# Reading a Nanobody Interface, One Mutation at a Time

The target is a nuclear transport factor 2 family protein from Pseudomonadota, and the binder is a nanobody.

Target sequence: MILEEERNLTVSRLYEELYNSDIERFVAECYTTGCVVNGGFIRGHEQFIQVERDVLAAAPKRKMRVDRRHVTGKVVVVEAVLLDPEQGDDWNLPFCAVLTCRDGKIAADWTYADFSKWPGLTGL

Starting nanobody, numbered sequentially along the chain: DVQLQASGGGSVQAGGSLRLSCVASQNISDFYAVGWYRQVPGSQRERVALIVFGSIDYAGSVEGRFTISRDNAKNSIYLQMNNLKPEDSAVYYCRAKSLGSYWGQGTQVTVSS

Here is the predicted structure of the unmutated complex.
Amino acid sequence: MILEEERNLTVSRLYEELYNSDIERFVAECYTTGCVVNGGFIRGHEQFIQVERDVLAAAPKRKMRVDRRHVTGKVVVVEAVLLDPEQGDDWNLPFCAVLTCRDGKIAADWTYADFSKWPGLTGL
Amino acid sequence: DVQLQASGGGSVQAGGSLRLSCVASQNISDFYAVGWYRQVPGSQRERVALIVFGSIDYAGSVEGRFTISRDNAKNSIYLQMNNLKPEDSAVYYCRAKSLGSYWGQGTQVTVSS
């Protein structure tokens, strides 16, 4: 494993930790200021934090569990589950995120999931 | 900011069809959620159909009968409504969401038996 890949794996671990503890730090510390999510539906920290605030408001106890990480150069792929400790396993929402890193932060994030089931994205 | 203009409502007999249109005043191609909601007087506004990050969700009462689509080149959101029932009568509102959430003024749909 090269030093670039070790750095990118490190941010992918912080990604899980901060998502579960502090979404403002999750975005600010893991993502570049010009980050692009899902091809530009979300651009930059302000939009990203607001989307994640909506998710957290709908599911305040939700957590991410990363099950597997795959690193090649600047790309880390995470296979993960969004879960809620107050719900049963039937609530679990699997996802796969393709994280393209630059200078130890995530510059682009392509997350694949059934967003119609995602908390906070379908409400008023 | 962004203004949404809904149209295409009207009166039809049960079993009929209508196509609702919603035109945005600005480019909404980057909005992560667009959709249609409806409201009967005295009730809360209810979700009818959404596109969210490309995933489509329908209320159970309309699934199989209604189809949502968007045309980003025309800054438009559509709702094709087939096999209409009297319980589909409502004011229909379009919505587009990014940092802000924007609503159309609504268009009345009336389905008679």

The structures and the verdicts on binding are all computed: they predict how good each interface is, and no experiment stands behind them.

## The tip of CDR2

What does the mutation G54N do in the binder's CDR2 loop?

It is predicted to strengthen binding, and the variant becomes the best design so far. Gly54 has no steady contact with the target, while Asn54 just grazes the target's Phe115. Asparagine brings a polar side chain where glycine has none, which may help at this edge, though so light a touch explains little by itself. Asn54 is carried forward.

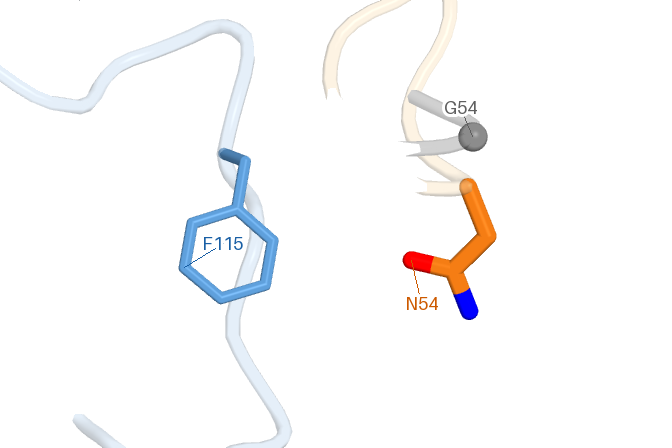
Close-up of G54N, with the old side chain in gray, the new one in orange and the target's Phe115 in blue. Each close-up shows one of several predicted models, with close polar atoms joined by dashes; the description keeps to bonds found in a majority of the models.

## The CDR1 loop

Tyr32 lies in the binder's CDR1. What if Y32A cuts it back to alanine?

The modelled interaction gets much weaker, so Tyr32 stays. In the best design so far, its ring rests against the target's Phe41, Val51 and Leu121. With Ala32 the model no longer finds a dependable placement for the nanobody. The likely reason is size: alanine is too small to fill the space between those three nonpolar residues.

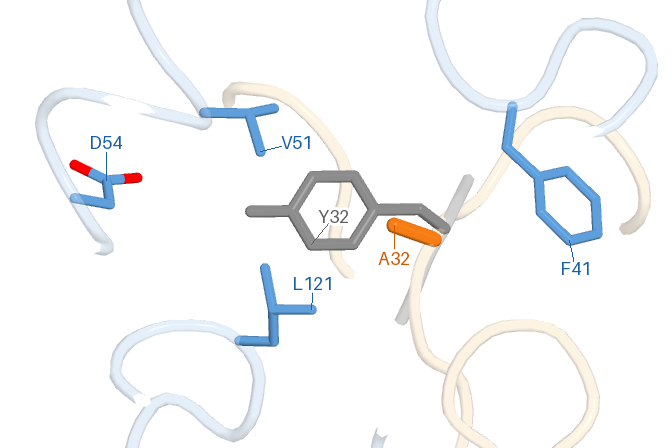
Close-up of Y32A, with the target's Phe41, Val51, Asp54 and Leu121.

Does I28V, a small trim near the start of CDR1, change anything?

Predicted affinity stays about the same, and Ile28 is kept. Neither isoleucine nor valine holds a steady contact with the target. The binder's Arg70 picks up a contact with the target's Phe41, but without visible benefit. Two similar nonpolar side chains away from the interface would be expected to behave alike.

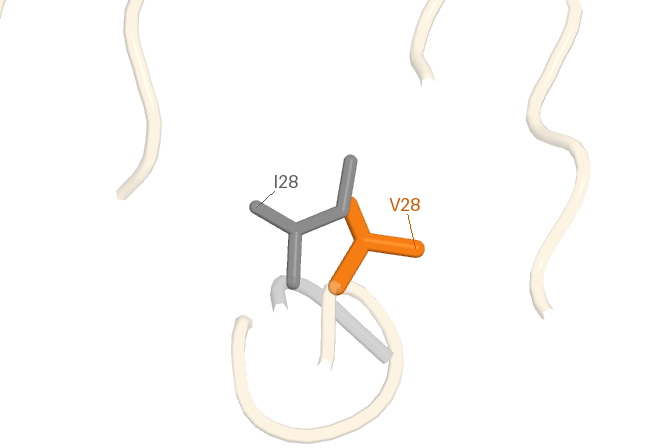
Close-up of I28V, where no target residue is close enough to be drawn.

How does the design respond to A33W, which puts a large aromatic residue in CDR1?

This mutation is expected to enhance affinity by a large margin, and the variant becomes the best design so far. Ala33 only brushes the target's Leu121. Trp33 lies against Leu121 and Gly123, and its side chain hydrogen-bonds to the backbone of Leu121. There is a price: the binder's Tyr37 and Arg95 lose their contacts with the target's Leu124, and Arg95 also loses a hydrogen bond to the backbone of Gly123. Tryptophan's size and its ability to hydrogen-bond probably outweigh those losses. Trp33 is carried forward along with Asn54.

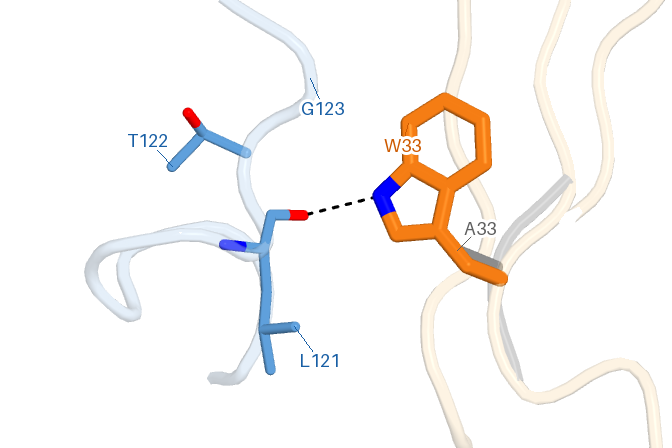
Close-up of A33W, with the target's Leu121, Thr122 and Gly123.

Would a smaller, nonaromatic side chain serve as well at this position, as in W33I?

The modelled interaction gets weaker, and Trp33 stays. Ile33 still touches the target's Leu121 but loses Gly123 and the hydrogen bond to the backbone of Leu121. Tyr37 and Arg95 regain their earlier contacts, while the binder's Arg47 gives up a hydrogen bond to the backbone of the target's Thr122. Isoleucine is nonpolar and cannot replace the bond that tryptophan's side chain makes, which plausibly accounts for the drop.

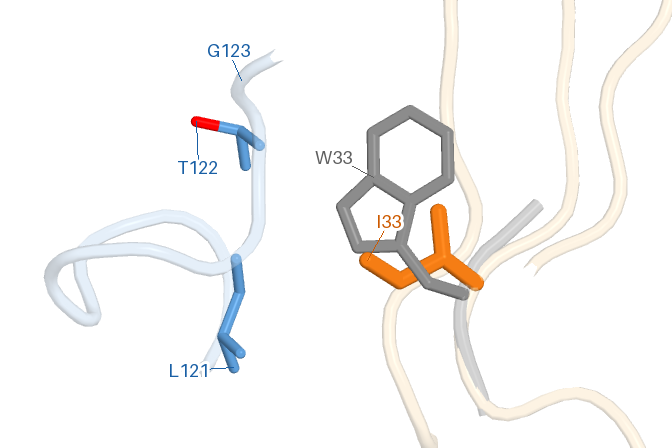
Close-up of W33I, with the target's Leu121, Thr122 and Gly123.

## CDR3 and the far end of CDR2

What follows from S98G, which removes a small polar side chain from CDR3?

Binding is predicted to weaken severely, so Ser98 remains. The contacts offer no explanation: serine and glycine alike just skim the target's Gln47, and nothing else at the interface is seen to shift. The position evidently matters to the prediction, but the reason stays open.

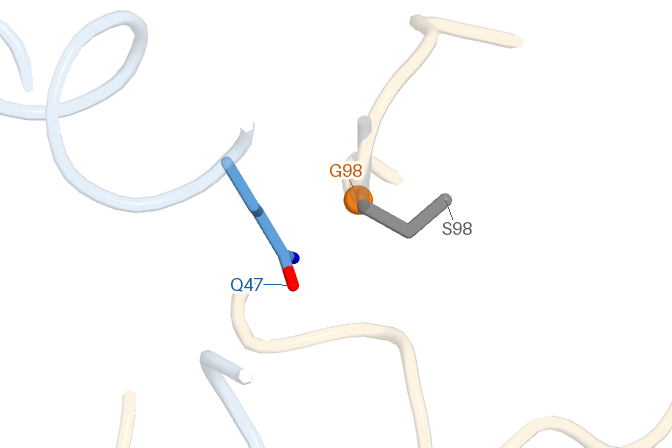
Close-up of S98G, with the target's Gln47.

And D57Y, at the far end of CDR2, where a small acid gives way to a large aromatic?

It is expected to reduce affinity greatly, and Asp57 is kept. Asp57 sits against the target's Ser116, whereas Tyr57 moves its contact to Thr122. Elsewhere, the binder's Tyr32 gains the target's Ile42, and Tyr37 gains a hydrogen bond to the backbone of Leu124. On paper these are gains, so the contact list does not account for the loss. Tyrosine's bulk may simply suit this spot poorly.

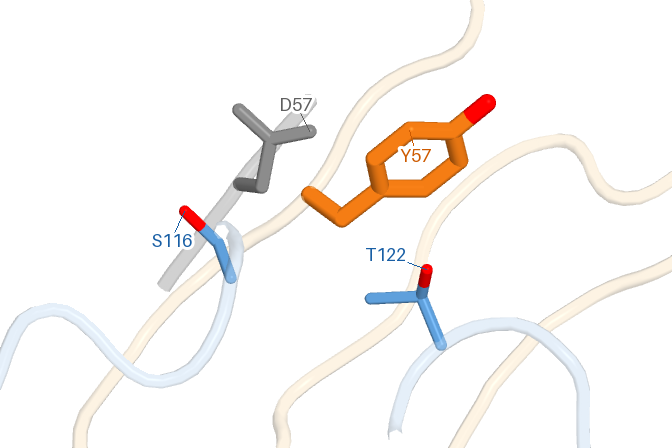
Close-up of D57Y, with the target's Ser116 and Thr122.

## CDR1 once more

Can a small polar residue stand in for the CDR1 tyrosine, as in Y32T?

No: the modelled interaction gets far weaker, and Tyr32 stays again. Tyr32 rests on the target's Phe41 and Val51; Thr32 keeps neither of those packing contacts and instead hydrogen-bonds to the backbone of Phe41. The binder's Asp30 gains a salt bridge with the target's Arg43, and Trp33 reaches Val51, while Leu99 lets go of Glu46. As with alanine, the missing aromatic bulk is the probable cause, and the new polar contacts do not make up for it.

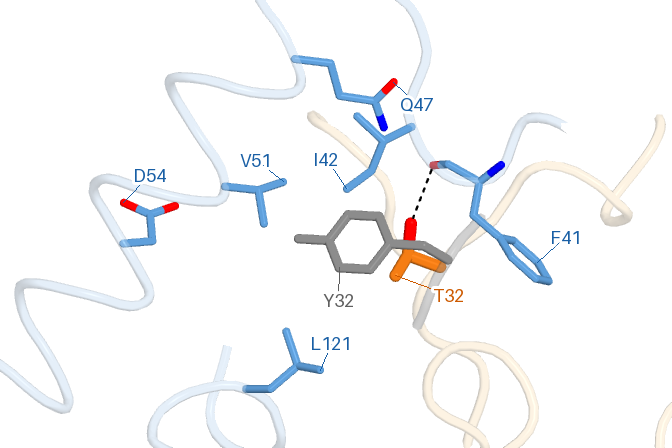
Close-up of Y32T, with the target's Phe41, Ile42, Gln47, Val51, Asp54 and Leu121.

Does S29A, which strips a hydroxyl from CDR1, matter?

Hardly: predicted binding is about level, and Ser29 is retained. Both side chains lightly touch the target's Gly40 and Phe41, so the hydroxyl seems to contribute little here.

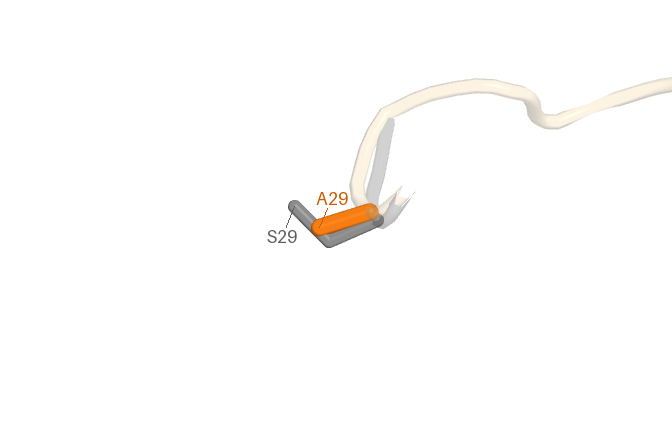
Close-up of S29A, where no target residue is close enough to be drawn.

## The body of CDR2

Ser55 sits in CDR2. What does the somewhat larger S55N do?

It is predicted to weaken binding, and Ser55 stays. Serine's side chain hydrogen-bonds to the backbone of the target's Ala113 and Phe115 and touches Phe115 and Ser116. Asn55 keeps the bond to Phe115 and gains contact with Asp114, but loses the bond to Ala113 and the contact with Ser116. Asparagine is polar too, so its greater size is the likelier problem.

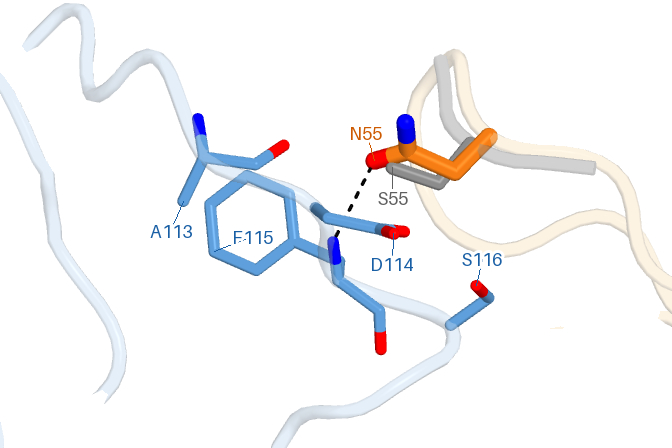
Close-up of S55N, with the target's Ala113, Asp114, Phe115 and Ser116.

What if V52E places a negative charge in the middle of CDR2?

The modelled interaction weakens drastically, and Val52 is kept. Val52 lies against the target's Phe115, Ser116 and Leu121; with Glu52, no reliable placement emerges. A charged side chain probably pays too much to sit beside nonpolar Phe115 and Leu121.

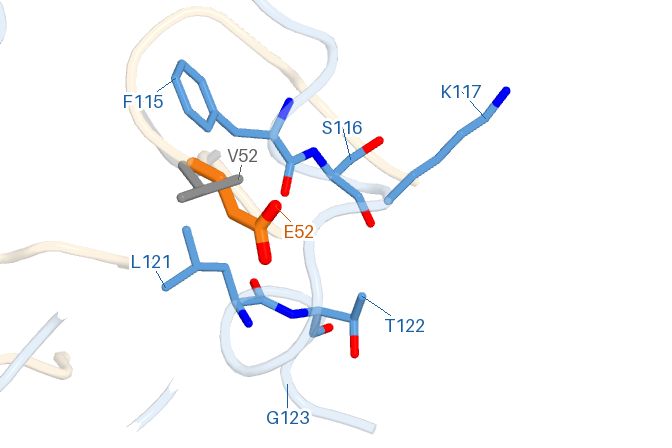
Close-up of V52E, the variant laid onto the earlier design's pose, with the target's Phe115, Ser116, Lys117, Leu121, Thr122 and Gly123.

Is any greasy side chain good enough next door, as F53I would test?

Apparently not: affinity is expected to fall sharply, and Phe53 remains. Phe53 touches the target's Asn38, Phe41, Ile42 and Phe115, while Ile53 keeps only Asn38 and Phe115. The binder's Tyr32 picks up Ile42, without rescuing the design. Isoleucine is nonpolar but smaller and not aromatic, which likely leaves this surface underfilled.

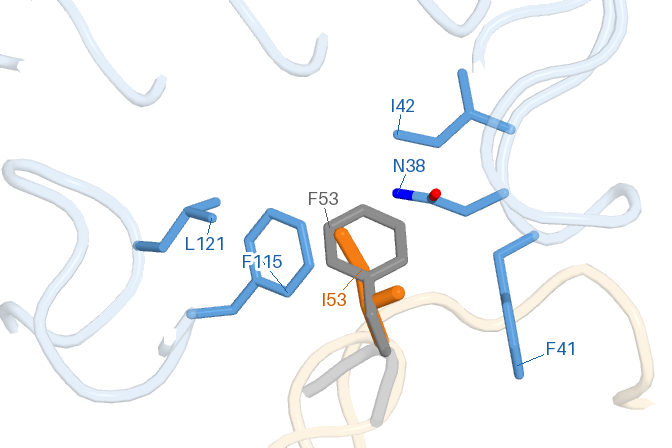
Close-up of F53I, with the target's Asn38, Phe41, Ile42, Phe115 and Leu121.

How does L50Q, a swap from nonpolar to polar at the start of CDR2, fare?

Binding is predicted to weaken markedly, so Leu50 is kept. Leu50 rests on the target's Ser116 and Thr122. Gln50 loses both and hydrogen-bonds to the backbone of Gly123 instead; the binder's Arg95 gains a bond there too, and Trp33 reaches Thr122. Since new hydrogen bonds do not compensate, this position seems to need a nonpolar side chain.

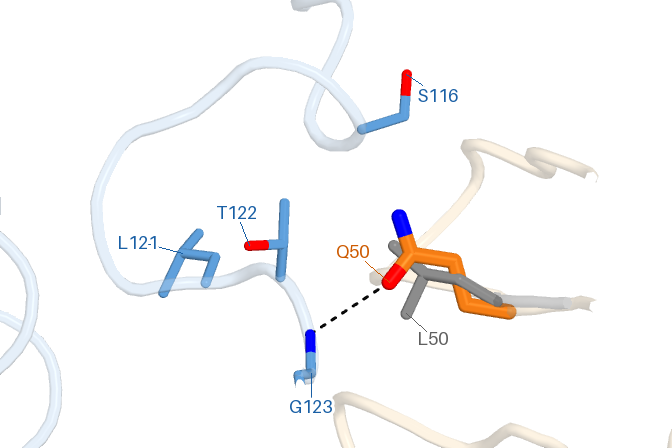
Close-up of L50Q, with the target's Ser116, Leu121, Thr122 and Gly123.

## Between CDR1 and CDR2

If position 33 keeps an aromatic ring but a smaller one, as in W33F, is that enough?

The modelled interaction still gets weaker, and Trp33 stays. Phe33 touches the target's Leu121 and Thr122 but loses Gly123 and the hydrogen bond to the backbone of Leu121. Tyr37 and Arg95 recover contacts, and Lys97 gains a bond to the backbone of Leu121, while Arg47 loses its bond to that of Thr122. Phenylalanine, like isoleucine, has no polar group to replace tryptophan's bond.

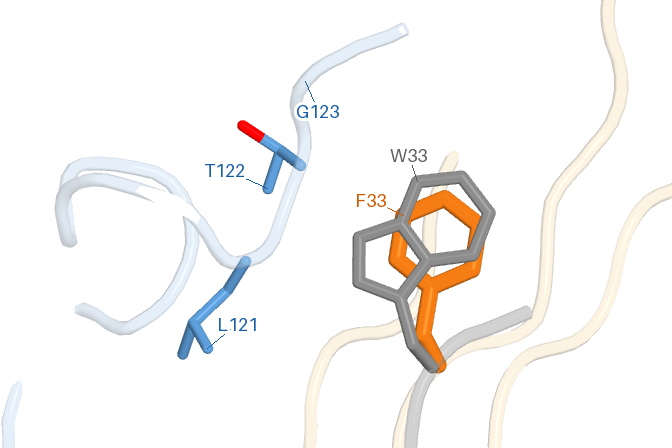
Close-up of W33F, with the target's Leu121, Thr122 and Gly123.

What does S55R, long and positively charged, do in CDR2?

It is expected to reduce affinity severely, and Ser55 is retained. Serine's two backbone hydrogen bonds and its contacts with Phe115 and Ser116 have no counterpart, because the model settles on no trustworthy placement. Arginine is far larger than serine, and it probably does not fit.

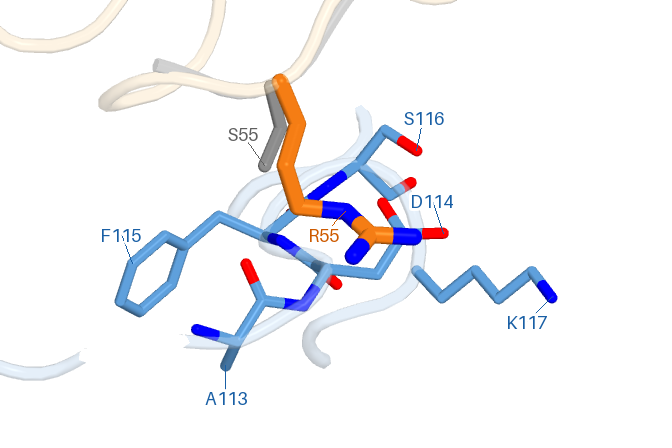
Close-up of S55R, the variant laid onto the earlier design's pose, with the target's Ala113, Asp114, Phe115, Ser116 and Lys117.

With Trp33 now in place, what does N54G do, returning the CDR2 tip to glycine?

The modelled interaction gets far weaker, and Asn54 stays. Neither residue holds a steady contact with the target here, and the binder's Asp30 even gains a salt bridge with the target's Arg43. The contacts therefore do not explain the result, though it agrees with the first variant in favoring asparagine.

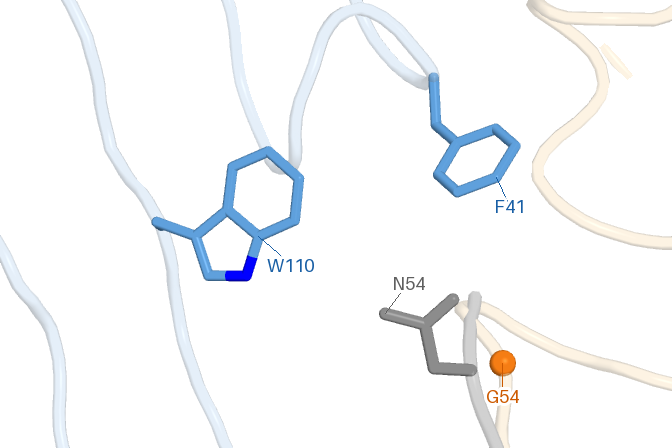
Close-up of N54G, with the target's Phe41 and Trp110.

The overall best design is the starting nanobody plus G54N + A33W, and its binding is predicted to be far stronger than the start's.

Final sequence: DVQLQASGGGSVQAGGSLRLSCVASQNISDFYWVGWYRQVPGSQRERVALIVFNSIDYAGSVEGRFTISRDNAKNSIYLQMNNLKPEDSAVYYCRAKSLGSYWGQGTQVTVSS

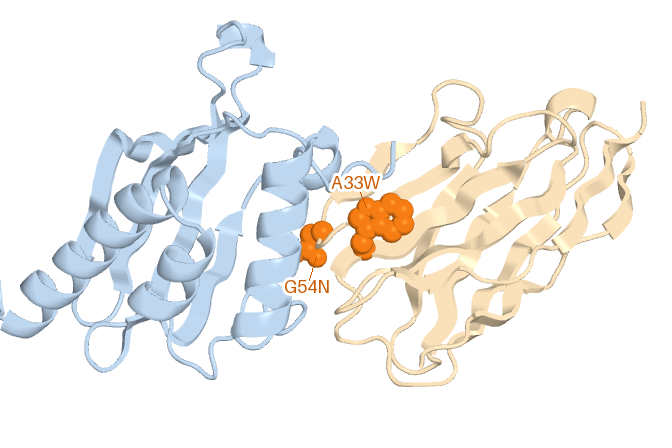
The whole final complex, with the target in pale blue, the binder in pale orange and the side chains that differ from the start as orange spheres.

## What this target wants from a binder

The predictions favor a largely nonpolar CDR1 and CDR2 surface against the target's Phe41, Ile42, Val51, Phe115 and Leu121. Position 32 calls for tyrosine's aromatic bulk, since both alanine and threonine fail badly in the model. Position 33 favors tryptophan, which combines size with a hydrogen bond to the backbone of Leu121; alanine, isoleucine and phenylalanine all rank lower.

In CDR2, the predictions favor nonpolar side chains at 50 and 52, and a large aromatic one at 53. Position 55 wants something small and polar: asparagine costs some predicted affinity and arginine much more. Asparagine beats glycine at 54 in both comparisons, for reasons the contacts leave unclear. Aspartate at 57 and serine at 98 are also best left alone, though each rests on a single, poorly explained variant. Positions 28 and 29 tolerate the mild changes tried.

What to avoid, then, is charge at 52, polarity at 50, bulk at 55, and shrinking the aromatic residues at 32, 33 and 53. A new hydrogen bond or salt bridge is no guarantee of improvement: several variants gain one and are still predicted to bind less well.